# An antibody against a tryptophan loop and its flanking helices

A tryptophan projects from a loop of the target, a GNAT family N-acetyltransferase from Methylobacterium. Beside it lie a pair of arginines and a largely nonpolar helical surface. The binder is an antibody Fv with a heavy chain (HC) and a light chain (LC).

Target sequence: MTLDQLDTLRIVDDDVTAVVDAYLADPSCGPVGFGEGYRIDPALAVAGHPFADTLMRRSWAGDELRRAAVRAAVMLAVPERD

Starting design: VH: QVQLVQSGAEVKKPGASVKVSCKASGYTYTFYLMNWMRQAPGQGLEWMGWINNNPGLTKYADKFQGRVTFTLDTSISTAYMELSRLRSDDTAVYYCARDDGYLDIGLGYWGQGTLVTVSS VL: DVVMTQSPLSLPVTLGQPASISCRSSQSLVRYYGDNDLHWYLQKPGQSPQLLIYKVSNRLSGVPDRFSGSGSGTDFTLKISRVEAEDVGVYYCMQGIQLPFTFGQGTKLEIK

Folding the sequences together gives this model.
Amino acid sequence: MTLDQLDTLRIVDDDVTAVVDAYLADPSCGPVGFGEGYRIDPALAVAGHPFADTLMRRSWAGDELRRAAVRAAVMLAVPERD
Amino acid sequence: QVQLVQSGAEVKKPGASVKVSCKASGYTYTFYLMNWMRQAPGQGLEWMGWINNNPGLTKYADKFQGRVTFTLDTSISTAYMELSRLRSDDTAVYYCARDDGYLDIGLGYWGQGTLVTVSS
Amino acid sequence: DVVMTQSPLSLPVTLGQPASISCRSSQSLVRYYGDNDLHWYLQKPGQSPQLLIYKVSNRLSGVPDRFSGSGSGTDFTLKISRVEAEDVGVYYCMQGIQLPFTFGQGTKLEIK
């Protein structure tokens, strides 16, 4: 089940923001803890989202668009158990 | 398959505004930019800007800044382009186009175009 | 702005013969990993533009293999190995390296 499918529970939003923030601070951060007993690798999520990956490489994509792209990619990721 | 269907042709007088709609059908979870272009009769293509589908960020080409507004109604998967203070040289076919989420910045999906004629 | 210059602007071709269209940019279209941000569109008479080739040489699904793209940096070429009647229309190159996105002037291909 992707994070997008889980978002209807409303408890996901703060955890997603933390993953996005971690990636934007350090794209090499590796897997980030997500909720209880899960983790998401945001770099893999972005690499697996062709348009988000593309936008991260464009000089004309500002900080707000970059954040939105990373969030979209993370929302489609499948969380892994620890 | 994603399809983009635009509103019908419009005839306007100088000084008026026009609002063109672009309704998307198909899969809606993709992250994309909806681009707007125009093509004056017998001329080439001119990029006007884009709107992102989530959270709705916009970018306008400098030439149109202050006269154009892009909006998006996600509940009906419809993007809008409104151009104000129309002049005769705004006569063109207006297109919406977007990437397909898998091809770099290439615009894989195009609306059928909306002819806007500005005449006195 | 990045200026995209196409040549020729008019290209009459005999059916079955090859065609070649040049696109030159006023600055390099090379991105970080060596990708070039150059795309080709065909606008058939009375239709919207349609994407043929993205990132110089990648054919969109359903585009015949008689179409090929090549080039790098500032010089790019679209080739049609054997022109067919359905290939008539105006060909545009487009750059996505910086805003505003810009198109070439168009090359009108027609059967003579």
């Amino acid at each position: 089940m992707t994070l997008d499918q889980l978002d209807t529970l409303r408890i996901v939003d703060d955890d997603v923001t933390a993953v996005v923030d971690a990636y934007l601070a350090d794209p090499s951060c590796g897997p980030v803890g997500f909720g209880e007993g899960y983790r998401i690798d945001p770099a893999l999520a972005v690499a697996g989202h062709p348009f988000a990956d593309t936008l991260m490489r464009r000089s004309w994509a500002g900080d707000e668009l970059r954040r939105a792209a990373v969030r979209a990619a993370v929302m489609l990721a499948v969380p892994e158990r620890d | 398959q994603v399809q983009l269907v635009q509103s019908g042709a419009e005839v306007k007088k100088p000084g008026a505004s026009v609002k063109v709609s672009c309704k998307a059908s198909g899969y809606t979870y993709t992250f994309y930019l909806m681009n707007w272009m125009r093509q004056a009769p017998g001329q080439g293509l001119e990029w006007m800007g884009w709107i992102n589908n989530n959270p709705g960020l916009t970018k306008y080409a400098d030439k149109f800044q202050g006269r154009v507004t892009f909006t998006l109604d996600t509940s009906i998967s419809t993007a809008y382009m409104e151009l104000s203070r129309l002049r005769s040289d705004d006569t063109a076919v207006y297109y919406c186009a977007r990437d397909d989420g898998y091809l770099d910045i290439g615009l894989g999906y195009w609306g059928q175009g909306t002819l806007v004629t500005v005449s006195s | 702005d990045v200026v995209m210059t196409q040549s020729p602007l008019s290209l009459p071709v005999t059916l079955g013969q090859p065609a070649s269209i040049s696109c030159r940019s006023s600055q390099s279209l090379v991105r970080y990993y060596g990708d070039n941000d150059l795309h080709w569109y065909l606008q058939k008479p009375g239709q919207s533009p349609q994407l043929l080739i993205y990132k110089v040489s990648n054919r969109l699904s359903g585009v015949p293999d008689r179409f090929s793209g090549s080039g790098s940096g500032t010089d790019f070429t679209l080739k049609i190995s054997r022109v067919e009647a359905e290939d008539v229309g105006v060909y545009y190159c487009m750059q996505g390296i910086q805003l505003p996105f810009t198109f070439g002037q168009g090359t009108k291909l027609e059967i003579k």

All structures and binding changes here come from a computer model's assessment of each interface, and none is measured. Numbering runs sequentially along each chain. Binder residues carry HC or LC, and residues without a prefix belong to the target.

At the start, W60 lies among HC L33, HC W50, HC I105, LC L99 and LC F101. The first light-chain binding loop, CDR-L1, faces R57 and R58, while CDR-H1 and CDR-H2 meet the helices.

## CDR-H1 on the helical surface

Does HC F31N leave the target more firmly bound than the starting design does?

Prediction: No, far less firmly. The phenylalanine rests against F51, L55, A68, A69 and A72. With the smaller, polar asparagine, the model cannot place this candidate reliably, so there are no new contacts from which to infer a cause.

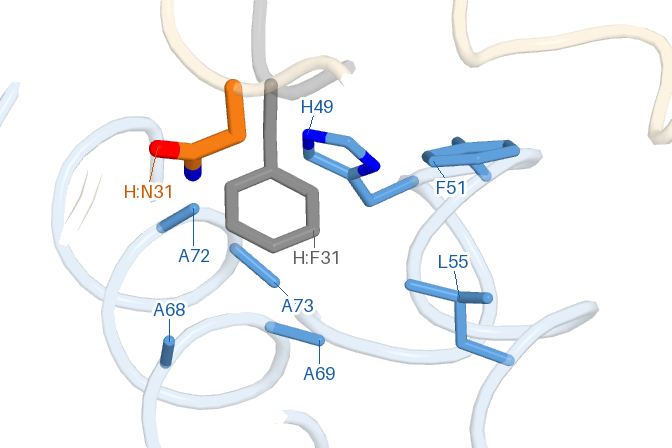
HC F31N laid onto the earlier pose near F51, L55 and A72, with the old side chain gray, the new one orange and target residues blue. Dashes in these pictures mark polar contacts in a single prediction; the text goes by what most predictions agree on, which may be fewer bonds.

## CDR-L1 beside R57

What is the binding consequence of LC Y33W?

Prediction: Essentially unaltered binding. Tryptophan lies against R57 as tyrosine did, and HC F31 picks up a contact with L65. A larger aromatic ring seems to offer the arginine little extra, and the starting design stays.

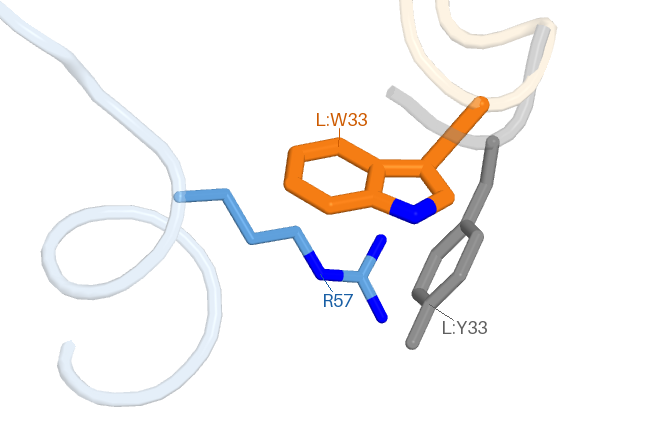
LC Y33W beside R57.

What is the likely effect of LC Y33D?

Prediction: Likely a gain in binding. Aspartate replaces the ring's contact with a salt bridge to R57. Since tryptophan makes no real difference, complementary charge appears more useful here than aromatic surface. This candidate becomes the best design so far.

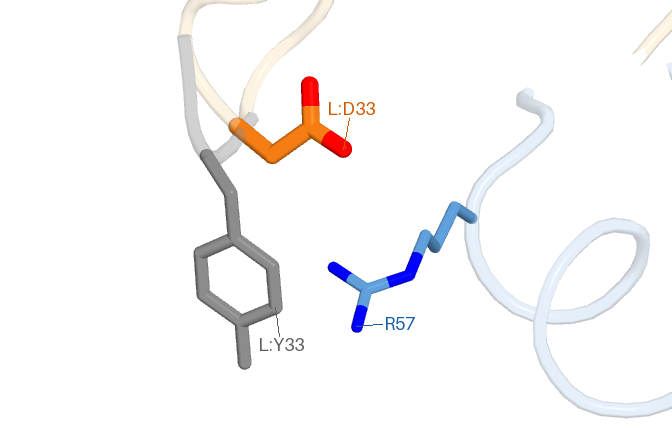
LC Y33D beside R57.

Is adding LC Y32S positive, negative or null for affinity?

Prediction: Positive, most likely. The tyrosine hydrogen-bonds to the M56 backbone and leans on R57, whereas serine only grazes R57. Meanwhile, neighbouring LC D33 settles against that arginine, so removing bulk may give the charged pair room. LC Y32S+Y33D is carried forward.

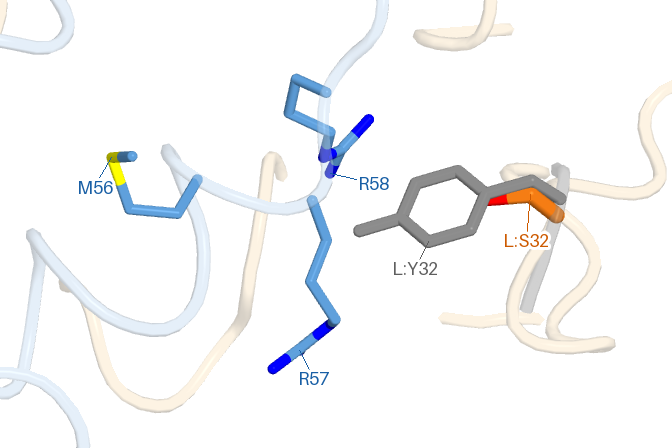
LC Y32S with M56, R57 and R58.

## CDR-H2 against E64 and L65

Is HC L57I likely to gain or lose affinity?

Prediction: Likely neither; affinity probably holds. Isoleucine covers E64 and L65 as leucine does, suggesting that either branching pattern fits. LC D33 loses its close packing with R57 at no evident cost, so that packing alone may not explain the serine's benefit. HC L57 stays.

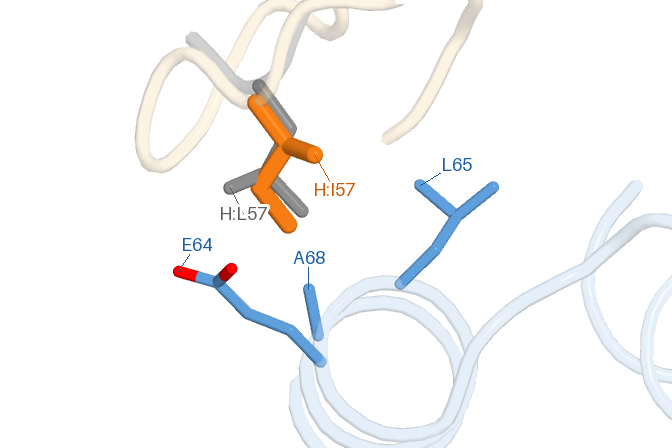
HC L57I near E64, L65 and A68.

## The light chain around W60 and R58

A quick check on LC F101A: gain, loss or wash?

Prediction: Loss. This CDR-L3 phenylalanine forms part of the wall around W60, and alanine makes no lasting contact with the target. Its methyl group is probably too short to reach the indole ring.

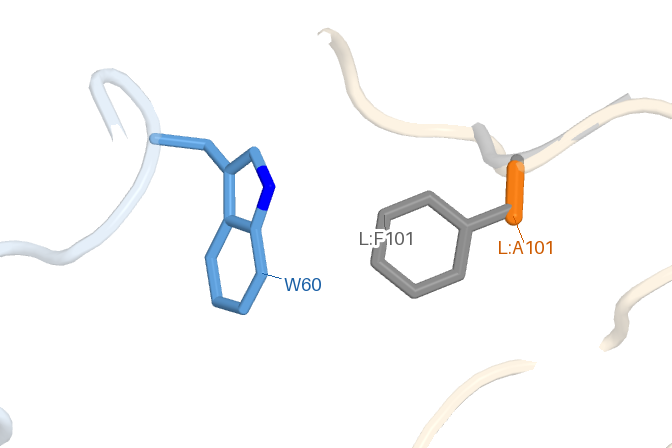
LC F101A beside W60.

Does LC D37N hold the target more firmly than the best design so far?

Prediction: No, less firmly. The CDR-L1 aspartate forms a salt bridge with R58, which asparagine hardly contacts. LC D33 also loses its packing against R57. Because the mutation keeps nearly the same size, the missing negative charge is the likely cause.

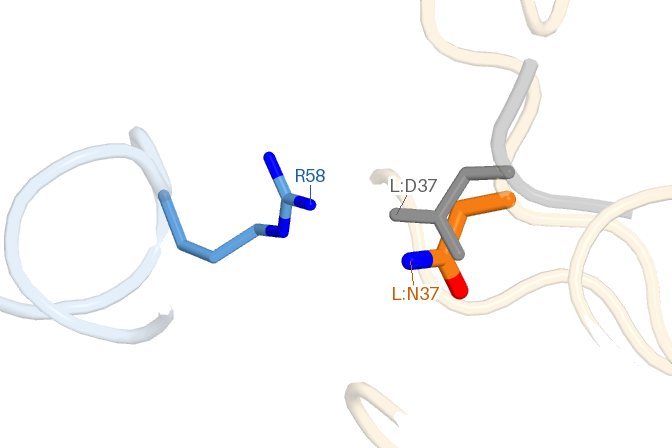
LC D37N beside R58.

How would you sum up the effect of LC D37W on binding?

Prediction: Greatly reduced binding. Tryptophan cannot form the salt bridge to R58, and no dependable arrangement of the complex emerges. It may fare worse than asparagine because it adds considerable bulk as well as removing the charge.

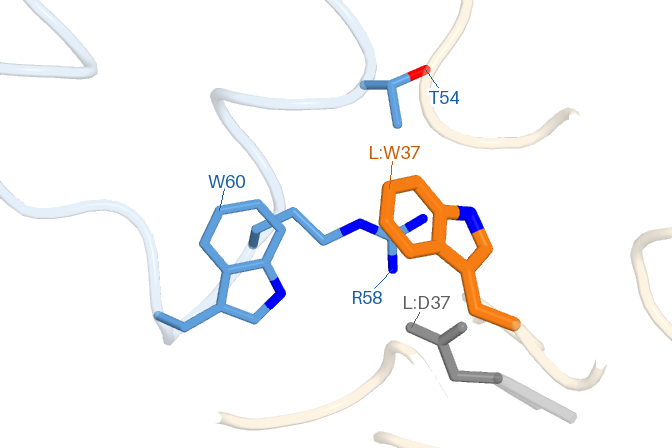
LC D37W with T54, R58 and W60.

What is LC F101L likely to do?

Prediction: Likely a large loss in binding. Leucine only brushes W60, and the antibody shifts on the target. HC F31 leaves A68, A69 and A72 for P50, L76 and a backbone hydrogen bond with F51. Taken with alanine, this suggests that W60 needs the reach and flat face of the ring, beyond simple hydrophobicity. LC F101 and LC D37 both stay.

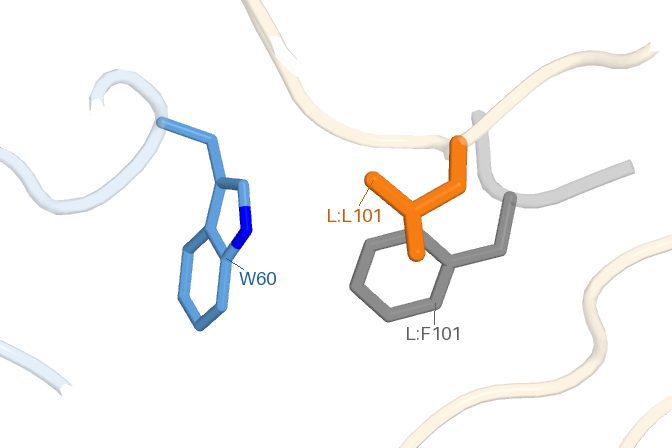
LC F101L beside W60.

## The heavy-chain loops over the helices

Would you rate HC Y29V positive, negative or null for affinity?

Prediction: Strongly negative, most likely. Neither residue at this CDR-H1 position makes a stable target contact, yet the antibody moves. HC F31 trades A68, A69 and A72 for L76, while HC L57 reaches F51 and A68. The tyrosine may support the loop's shape from within the antibody, and it is retained.

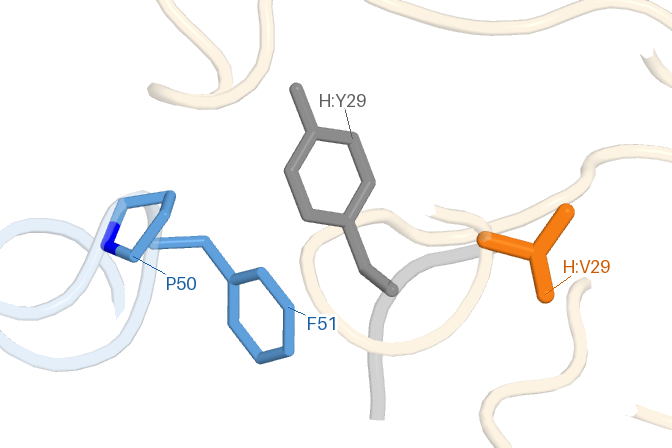
HC Y29V with P50 and F51.

Should HC D99E gain or lose affinity?

Prediction: Probably neither. In CDR-H3, both acids lie against F51. This contact involves no charge pairing and seems to tolerate an extra methylene group. The mutation is not kept.

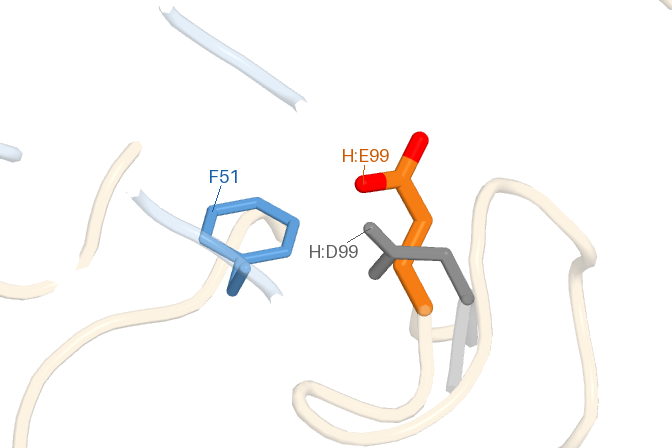
HC D99E beside F51.

Is HC P55L a gain, a loss or a wash?

Prediction: A wash. Leucine in CDR-H2 rests on A68, which proline only skims. HC F31 also reaches H49 and HC Y102 reaches T54, while HC D99 parts from F51. The added contacts bring no net advantage, so proline stays.

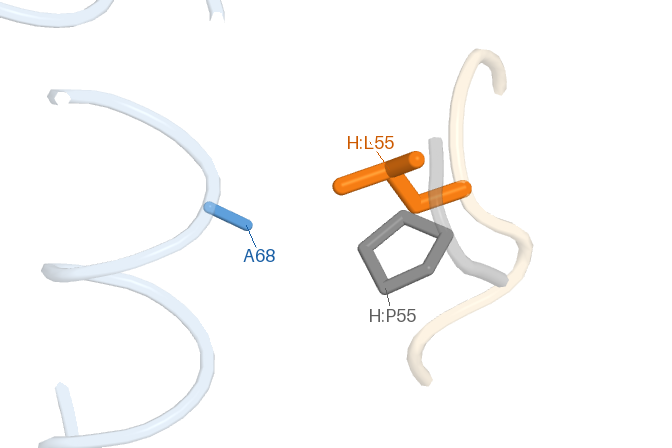
HC P55L beside A68.

Is the target bound more firmly with HC Y29I?

Prediction: No, much less firmly. Isoleucine, like tyrosine, has no persistent contact with the target, but HC W50 loses its contact with W60. Both branched replacements do badly, which points to an indirect structural role for HC Y29, although the contacts do not reveal the mechanism.

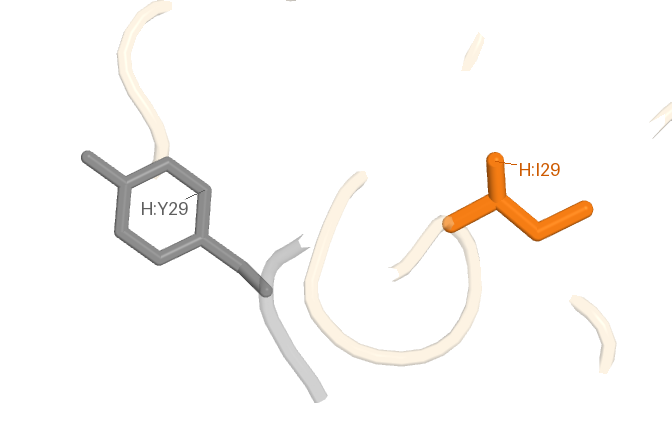
HC Y29I, with the old binder laid onto the new pose and no target residue near enough to draw.

What does HC F31I mean for binding?

Prediction: Binding is about unaltered. Isoleucine keeps F51, A68 and A72 but gives up L55, L65 and A69. The ring's broad nonpolar coverage therefore seems dispensable in this design. The best design so far is unchanged.

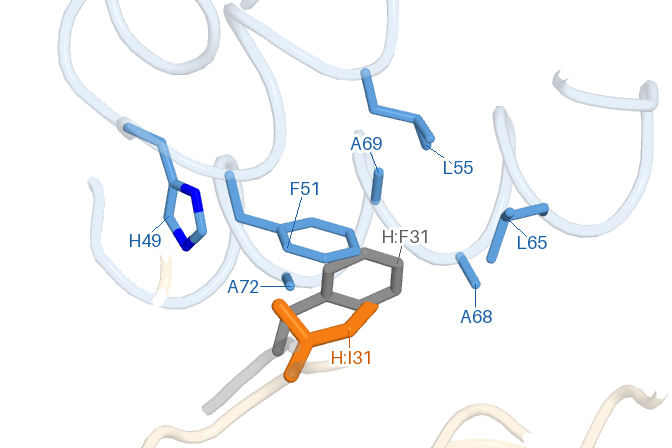
HC F31I among F51, L55, L65, A68, A69 and A72.

What effect would you expect from HC F31H?

Prediction: Likely no real change. Of the phenylalanine's partners, histidine keeps only F51 and A72, and HC D99 loses F51. New contacts may compensate: HC P55 meets A68, and LC I97 makes a backbone hydrogen bond to S59. This candidate is also set aside.

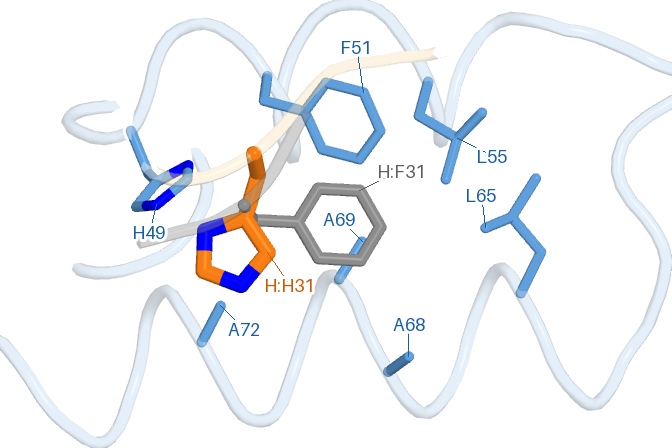
HC F31H near H49, F51, A68 and A72.

On the LC Y32S+Y33D background, is HC F31N positive, negative or null for affinity?

Prediction: Positive, most likely. Asparagine gives up most of the ring's nonpolar contacts, sits against H49 and F51, and hydrogen-bonds to H49. That bond may outweigh what is lost, including the packing of HC D99 against F51 and LC D33 against R57. The mutation is carried forward.

The same mutation is predicted to be very harmful in the starting design. Only the light-chain mutations differ, so perhaps a better anchor at R57 holds the antibody where asparagine can find its partner.

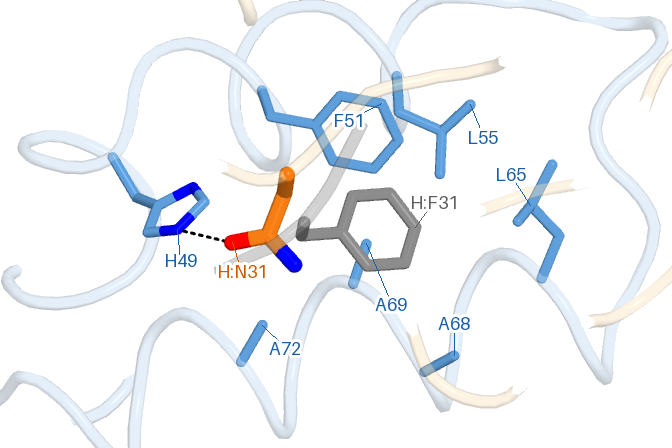
HC F31N near H49, F51, L55 and A72.

Would HC L57V gain or lose affinity for the target?

Prediction: Likely neither. The shorter valine still reaches E64 and L65. As with isoleucine, a branched nonpolar side chain seems sufficient here, and leucine is retained.

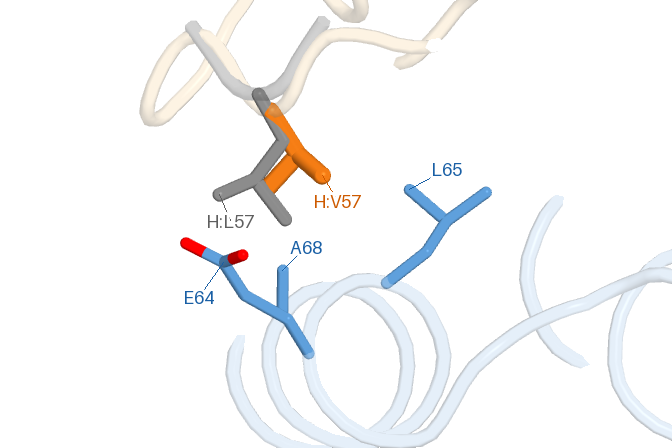
HC L57V near E64, L65 and A68.

## The whole interface

The best design overall is HC F31N+LC Y32S+LC Y33D. It is predicted to bind far better than the start, with moderate confidence in the modelled interface.

Final design: VH: QVQLVQSGAEVKKPGASVKVSCKASGYTYTNYLMNWMRQAPGQGLEWMGWINNNPGLTKYADKFQGRVTFTLDTSISTAYMELSRLRSDDTAVYYCARDDGYLDIGLGYWGQGTLVTVSS VL: DVVMTQSPLSLPVTLGQPASISCRSSQSLVRSDGDNDLHWYLQKPGQSPQLLIYKVSNRLSGVPDRFSGSGSGTDFTLKISRVEAEDVGVYYCMQGIQLPFTFGQGTKLEIK

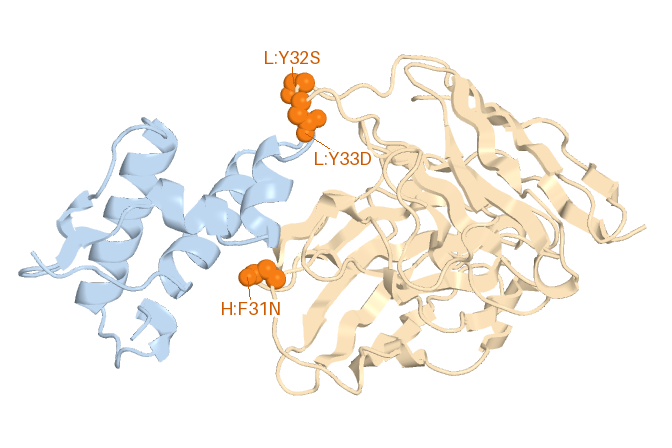
The final complex, with the target pale blue, the binder pale orange and side chains that differ from the start as orange spheres.

## What this target wants from a binder

The predictions favor a nonpolar enclosure for W60, built from HC L33, HC W50, LC L99 and LC F101, with a hydrogen bond from the LC G96 backbone. Of these, only LC F101 is varied, and its aromatic ring outperforms both alanine and leucine.

At the arginines, they favor negative charge: LC D33 for R57 and LC D37 for R58, with a small serine at LC position 32. In the final model, HC D104 pairs with both arginines and HC L103 covers F51, T54 and L55, though no mutation tests either.

Over the helices, they favor asparagine at HC position 31 to meet H49, provided the CDR-L1 mutations are present. HC position 57 accepts leucine, isoleucine or valine, and neither HC P55L nor HC D99E offers a predicted advantage.

The predictions argue against neutralizing LC D37, removing the ring of LC F101, or replacing HC Y29 with a branched aliphatic residue, even though that tyrosine has no stable contact with the target.